Side-chain changes in a minibinder against a Paenibacillus phage ABA sandwich domain

The starting design is a 70-residue minibinder that lays one of its β-strands along an exposed strand of the target, a phage ABA sandwich domain-containing protein from Paenibacillus. All structures and binding effects are predictions from evaluating modelled interfaces, and none has been measured.

Target sequence: MTYTVEQIRQQPAGEQLDARLASAFGWEHYFAKTGIVVKRQDGKTFHAHLSTTWSGMELVVEEMRAEYSLELSVPGKRYGDRWAARFGIYSEHAFAETAPHAVAIAALLALKGETA

Starting design: MRIRIRGADVEAGATASDAAEVTARADDEFVRVRIRYPDGFTLRITAPADVDVEIDLDDDGRLRRLRARR

This is the structural model for those sequences.
Amino acid sequence: MTYTVEQIRQQPAGEQLDARLASAFGWEHYFAKTGIVVKRQDGKTFHAHLSTTWSGMELVVEEMRAEYSLELSVPGKRYGDRWAARFGIYSEHAFAETAPHAVAIAALLALKGETA
Amino acid sequence: MRIRIRGADVEAGATASDAAEVTARADDEFVRVRIRYPDGFTLRITAPADVDVEIDLDDDGRLRRLRARR
């Protein structure tokens, strides 16, 4: 465990977070100009915008769903202005301005197995 | 499949397909949606009651889009 919960929560969306997710999932990947490229076991490659796009978020959810439930809260003007996400009932919530970012942080929190 | 939830107009109930079972309930602060999948995965969505929530699931029940709009 090299990062605290707070350090993970503060990580910005983008290629570095995406690479950490890919590493946590055991995905072969490399950096390209526009982000990481992931090589699937079926031989296909794709740019993995895991923390910045909805389609990337779907991949994160698919990887996590076998082991974890997902809680996702939509922001509103009255009750909070950020998305909140949590995989499983023992992990801490992640908060971010977008759903893909919140879900990506939540996934890292759940996978490192560290809770607050 | 598209599920639209309009604040306090939500009745407690379920919408089901081969891919997913969707139940929803609301109070004066929140709308809560639970999606249960045949493999045991559960997705819980909470939104403020003052927004319209639109949930798009694909043919396999995967969450394709979640929109909240006024």

Binder Thr42, Arg44 and Thr46, on strand 5, form backbone hydrogen bonds with target Leu70, Leu72 and Val74. Binder Phe41 sits among target Val61, Arg65, Tyr68, Ser69 and Leu70, while binder Leu66, on strand 7, meets target Trp54, Leu72, Val74 and Trp83. Salt bridges join binder Asp39 to target Arg65 and binder Arg62 to target Glu62. Changes always refer to the binder, and each design is compared with the baseline, the best design so far, beginning with this one.

F30Y/L43K/R44I ranks far lower. Lys43 keeps the contact with target Leu70 and adds a salt bridge to target Glu58, Ile44 retains the strand pairing, and Tyr30 reaches target Arg78. Elsewhere, binder Phe41 loses target Leu70, binder Leu66 loses target Leu72, and binder Tyr37 leaves target Arg65. The new ion pair may be poor compensation for looser packing.

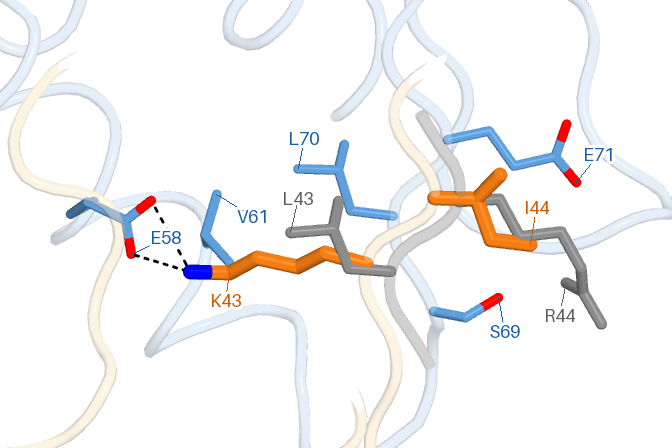
R44I and L43K near target Glu58, Leu70 and Glu71, with old side chains in gray, new ones in orange and target residues in blue. These views use one predicted model apiece and draw its polar contacts as dashes; only those that persist from model to model count as bonds in the text.

F41V/R44Y/D50E/R64L is predicted to be strongly deleterious, and no reliable binding arrangement emerges. Valine is probably too short to fill the space that the Phe41 ring occupies between the target's helix and strand. Tyr44 also alters a paired strand position, whereas Asp50 and Arg64 had little or no target contact to lose.

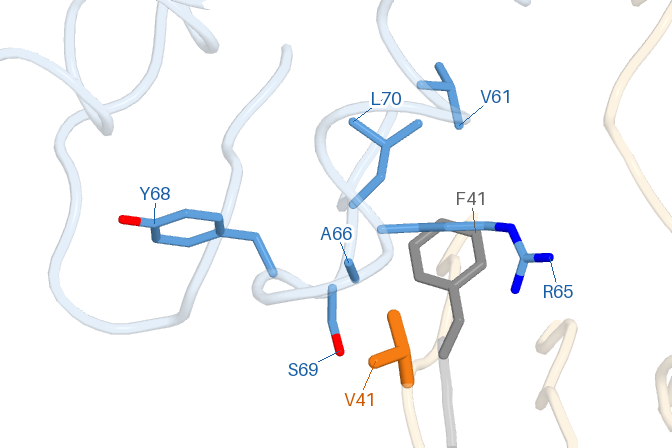
F41V beside target Val61, Arg65, Tyr68 and Leu70.

F30Y/Y37E/D39F is much less likely to bind, by the model, which cannot place it with confidence. In the baseline, binder Tyr37 lies against target Arg65 and binder Asp39 pairs with its charge, while Phe30 has no steady partner. Phenylalanine cannot form that salt bridge, and Glu37 may be repelled by nearby target Glu62.

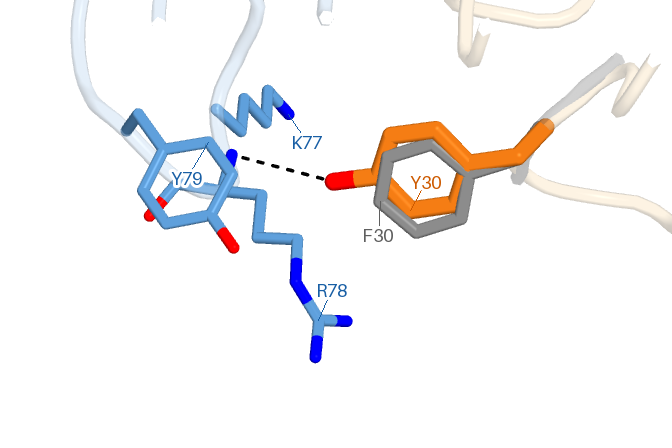
F30Y and target Lys77, Arg78 and Tyr79.

P48F/R62I/L63Y/L66K ranks far below the baseline. The pose shifts, with Phe48 trading the proline's contact with target Val74 for the loop residues Pro75, Gly76, Arg78 and Tyr79. Ile62, Tyr63 and Lys66 all lose steady contact, giving up the salt bridge to target Glu62 and the packing around target Trp54. The added loop contact apparently cannot make up for strand 7 disengaging.

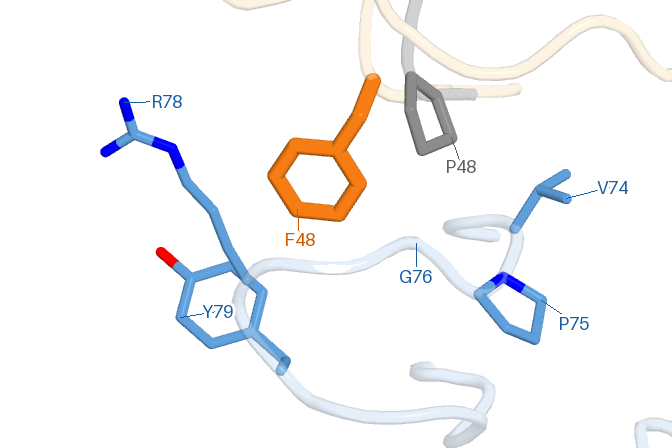
P48F with target Val74, Pro75, Gly76, Arg78 and Tyr79.

E29I/T46D/L63H/R70L is predicted to be highly damaging, and its position on the target is uncertain. Binder Thr46 pairs with target Leu72 and Val74 and touches Ser73, and aspartate favors strand structure much less than threonine does. His63 also puts a polar ring where leucine met target Trp54. Positions 29 and 70 had no steady contacts.

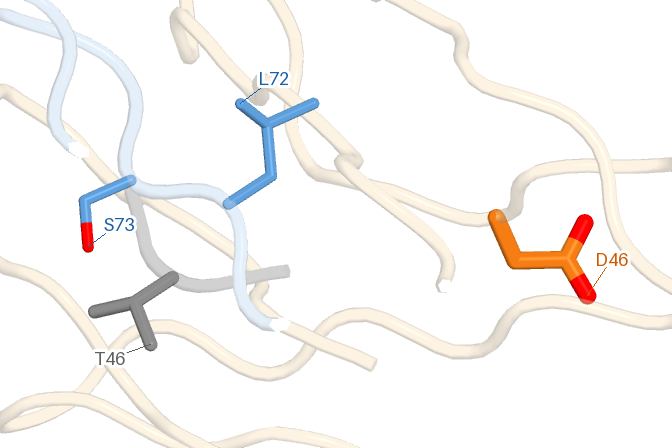
T46D, placed on the baseline pose, next to target Leu72 and Ser73.

E29H/D39Y/R65Y/L66F ranks much lower and yields no trustworthy complex. Tyr39 removes the charge that paired with target Arg65, and Phe66 may crowd the hydrophobic patch that leucine fitted. Binder Arg65 only grazed target Trp54, and binder Glu29 had no steady contact.

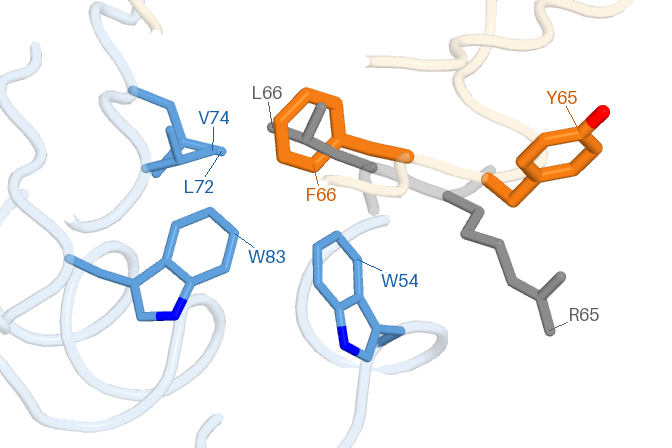
L66F and R65Y near target Trp54, Leu72, Val74 and Trp83.

Y37R/A47V/L66I is more likely to bind, by the model. Arg37 exchanges the tyrosine's packing against target Arg65 for a salt bridge with target Glu62, although it remains close to the like charge of Arg65. Ile66 keeps target Trp54, Val74 and Trp83 but loses Leu72, and Val47 only brushes target Val74. Binder Asp50 now contacts target Lys77 and hydrogen-bonds to the backbone of target Arg78, while binder Val51 reaches target Gly76. The salt bridge and loop contacts plausibly both help. All three changes are carried into the new baseline.

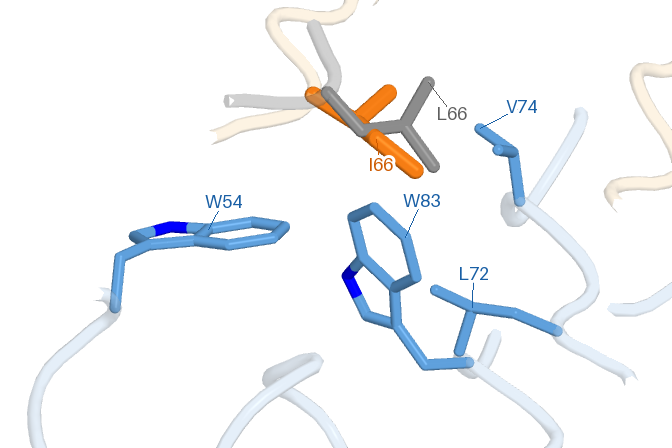
L66I among target Trp54, Leu72, Val74 and Trp83.

R37Q/R44P/T46G/D50E is predicted to be severely deleterious, with no dependable placement. Proline lacks the amide hydrogen that position 44 needs for full pairing with the target strand, and Gly46 probably makes the same binder strand more flexible. Gln37 removes the charge facing target Glu62, and Glu50 lengthens the side chain at the target loop.

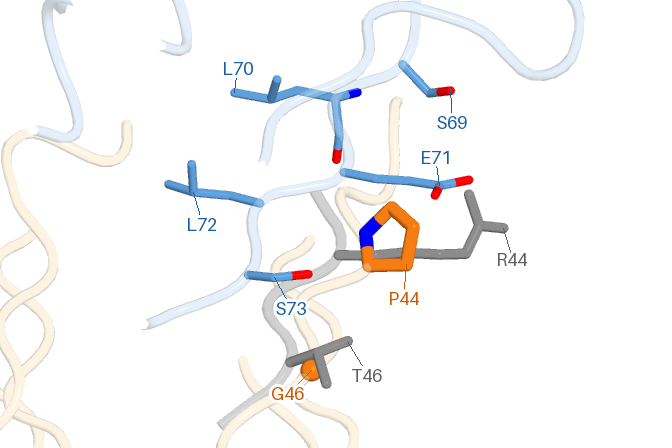
T46G and R44P, placed on the baseline pose, along target Ser69 to Ser73.

L43W/R64L/I66M ranks far lower, and the model finds no convincing way to dock it. Tryptophan may be too bulky where binder Leu43 meets target Leu70. Met66 swaps a branched side chain for a more flexible one against target Trp54, Val74 and Trp83, and Leu64 replaces an arginine with only marginal contact. Staying hydrophobic at 43 and 66 does not preserve the predicted fit here.

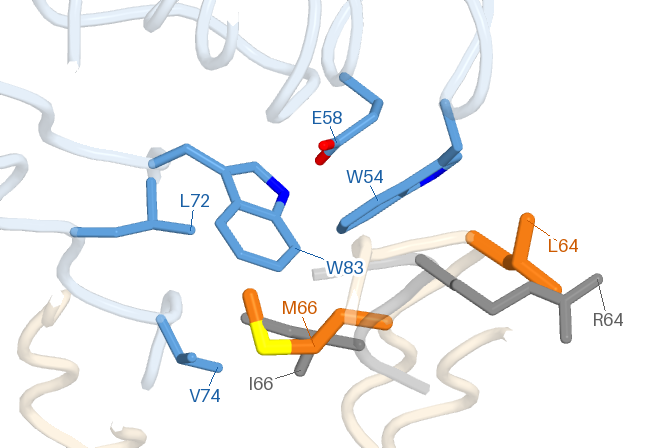
I66M and R64L with target Trp54, Glu58, Val74 and Trp83.

D39S/V47Q/V51I/R64M is far less likely to bind, by the model, and its binding mode is unresolved. Ser39 cannot keep the salt bridge to target Arg65. Gln47 brings a polar group near target Val74, Ile51 adds bulk beside target Gly76, and Met64 alters a slight contact with target Trp54. The lost charge pair is one plausible cause.

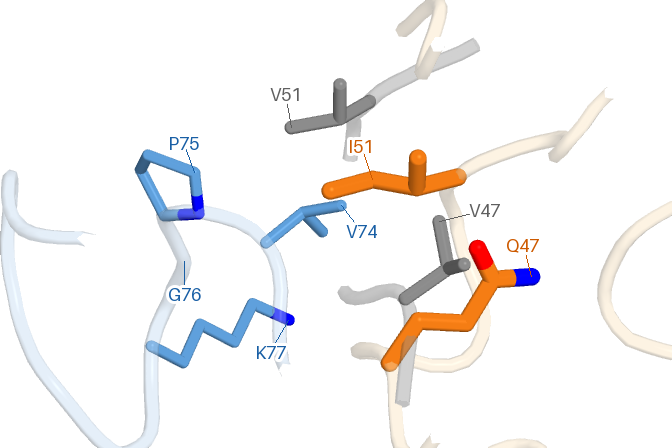
V51I and V47Q beside target Val74 to Lys77.

F30W/F41K/R44K/R65F is predicted to be very damaging and gives no credible pose. Lys41 replaces the interface's broadly contacting aromatic ring with a positive charge beside target Arg65, which is likely unfavorable. The other changes affect the strand pairing at 44 and the contacts of binder Phe30 with target Tyr79 and binder Arg65 with target Trp54.

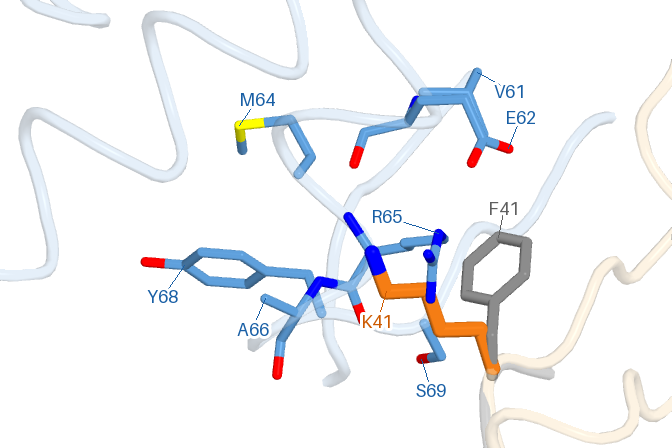
F41K, placed on the baseline pose, near target Val61, Arg65 and Tyr68.

D39I/L43Y/R44Y falls far down the ranking. Tyr43 keeps target Leu70, reaches Val61 and hydrogen-bonds to Glu58, and Tyr44 stays paired while resting against target Ser69 and Glu71. Ile39, however, touches target Arg65 without a salt bridge. Binder Asp50 loses its hydrogen bond to target Arg78, and binder Val51 leaves target Gly76. Losses at both ends of the interface seem to outweigh the gains in the middle.

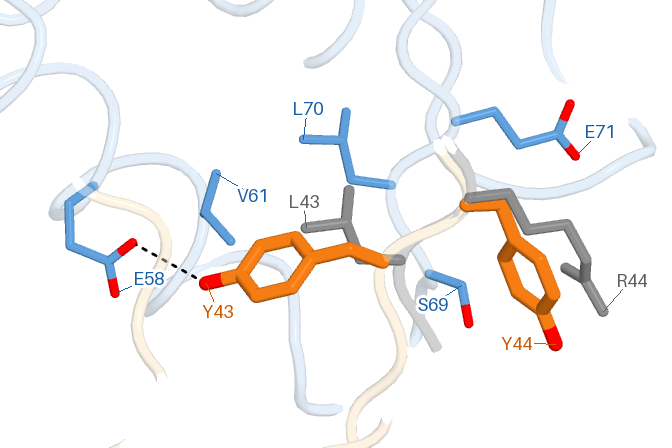
R44Y and L43Y with target Glu58, Val61, Ser69, Leu70 and Glu71.

F41Q/D50Y/I66F is predicted to be strongly deleterious, leaving no well-defined complex. Gln41 offers less nonpolar surface to target Val61 and Leu70, Tyr50 removes the acidic group beside target Lys77, and Phe66 enlarges the residue facing the target's tryptophans. With separate parts of the interface disturbed at once, the cause cannot be narrowed down.

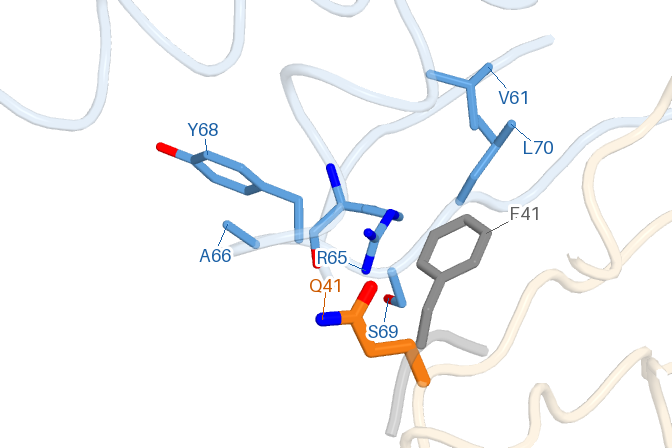
F41Q, placed on the baseline pose, among target Val61, Arg65, Tyr68 and Leu70.

I45N/R64K/A68E ranks far lower, without a reliable pose. The original residues make only glancing contacts, so these do not explain the size of the drop. Asn45 and Glu68 do bring polar groups toward hydrophobic target Val74, and asparagine may also destabilize the binder's pairing strand.

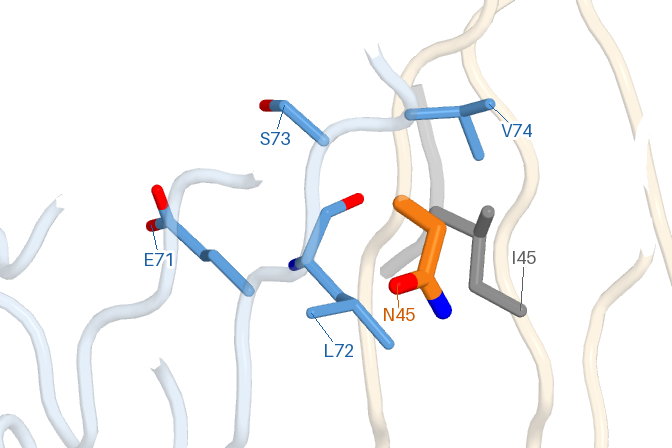
I45N, placed on the baseline pose, opposite target Glu71 to Val74.

T42W/R44T/L63H is much less likely to bind, by the model, and cannot be positioned reliably. Positions 42 and 44 pair with the target through their backbones, which tryptophan and threonine could in principle still do. His63 makes a side chain lying lightly against target Trp54, Met57, Glu58 and Leu72 more polar, though its share of the effect is unknown.

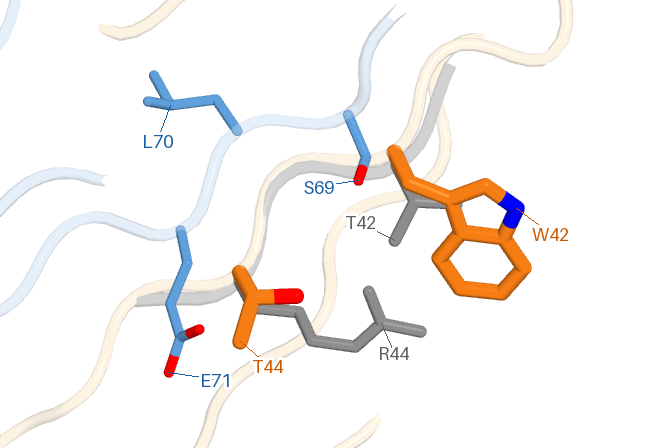
R44T and T42W across from target Ser69, Leu70 and Glu71.

E29L/F30Y/I66E/R70K is predicted to be highly damaging. Glu66 keeps target Trp54 but loses Val74 and Trp83, as might be expected of a charge on a hydrophobic patch. Leu29 and Tyr30 largely let go of target Tyr79, Lys70 leaves target Lys77, and binder Asp50 loses its bond to target Arg78. Binder Arg37 switches from target Glu62 to Glu58. Binder Val47 gains contact with target Val74 and binder Leu63 a backbone hydrogen bond to target Glu58, apparently too little to compensate.

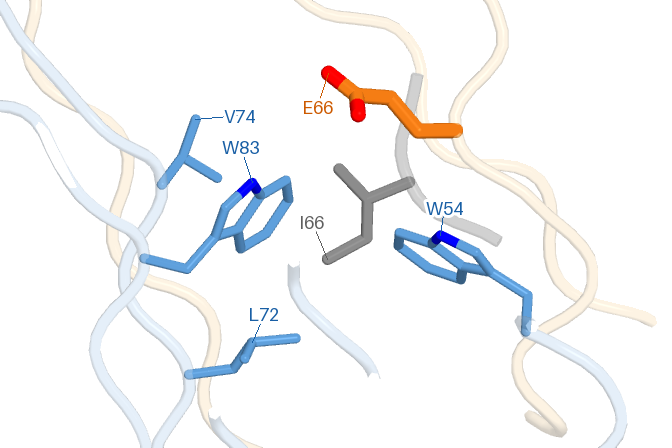
I66E facing target Trp54, Leu72, Val74 and Trp83.

G13L/T42I/A49R/R70H is predicted to be beneficial. Ile42 preserves the backbone bond to target Leu70, and His70 keeps the contact with target Lys77 while presumably carrying less positive charge than arginine. Leu13 and Arg49 have no steady target contact. Binder Val53 gains target Val74 as binder Ile66 loses it, and binder Val51 leaves target Gly76. These contacts do not clearly explain the gain, which might reflect reduced repulsion or stiffer binder strands. All four changes join the baseline.

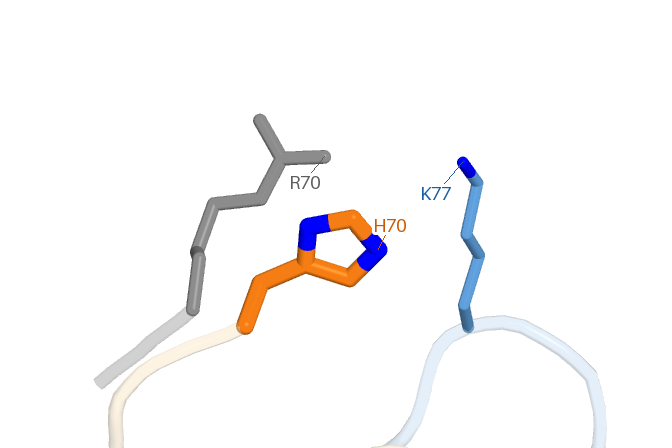
R70H next to target Lys77.

F30L/F41Q/A68W ranks far lower. Gln41 retains only target Arg65, losing Val61, Ser69 and Leu70, and neighboring binder Ile42 loses its backbone bond to target Leu70. Leu30 moves from target Tyr79 to Arg78, binder Glu29 also leaves Tyr79, and binder Asp50 loses its bond to Arg78. Trp68 gains target Val74, Pro75 and Trp83, and binder Arg44 and Thr46 add hydrogen bonds to target Ser69 and Ser73. The pattern suggests that Phe41 helps hold its end of the strand in place.

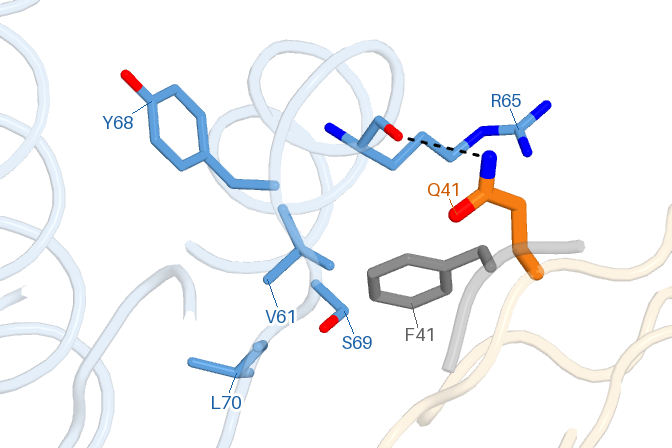
F41Q with target Val61, Arg65, Tyr68, Ser69 and Leu70.

The best design overall carries G13L/Y37R/T42I/A47V/A49R/L66I/R70H. It ranks far higher than the starting design, and its interface is predicted with confidence.

Final design: MRIRIRGADVEALATASDAAEVTARADDEFVRVRIRRPDGFILRITVPRDVDVEIDLDDDGRLRRIRARH

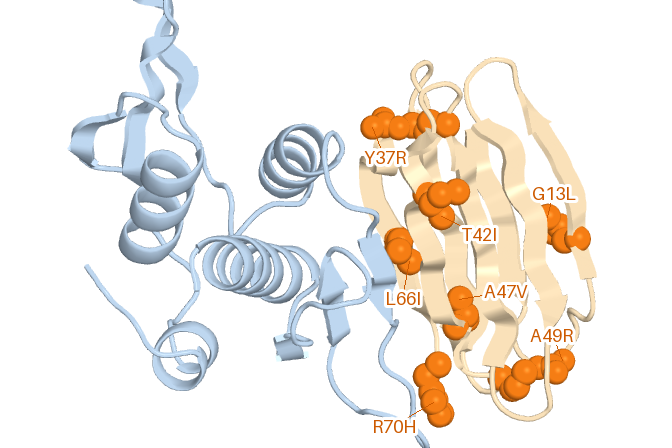
The whole final complex, with the target in pale blue, the binder in pale orange and side chains that differ from the start as orange spheres.

No change is tested alone, so the preferences at individual positions are inferences. The predictions favor a binder strand that pairs with target Leu70, Leu72 and Val74 through positions 42, 44 and 46, here isoleucine, arginine and threonine. Beside it, they favor phenylalanine at 41 against target Val61, Arg65 and Leu70, leucine at 43 against Leu70, and medium-sized aliphatic residues at 63 and 66 against target Trp54 and, for 66, Trp83. At the target helix, they favor complementary charges, with binder Asp39 facing Arg65 and binder Arg37 and Arg62 facing Glu62. At the target loop, they favor binder Asp50 bonding to the backbone of Lys77 and Arg78, with binder Glu29 and Phe30 against Tyr79.

The predictions disfavor designs with proline, glycine or aspartate in the pairing strand, a small or polar residue at 41, charged or aromatic replacements at 43 and 66, or no acid at 39. Extra contacts from larger side chains bring no predicted advantage in designs that give up these anchors.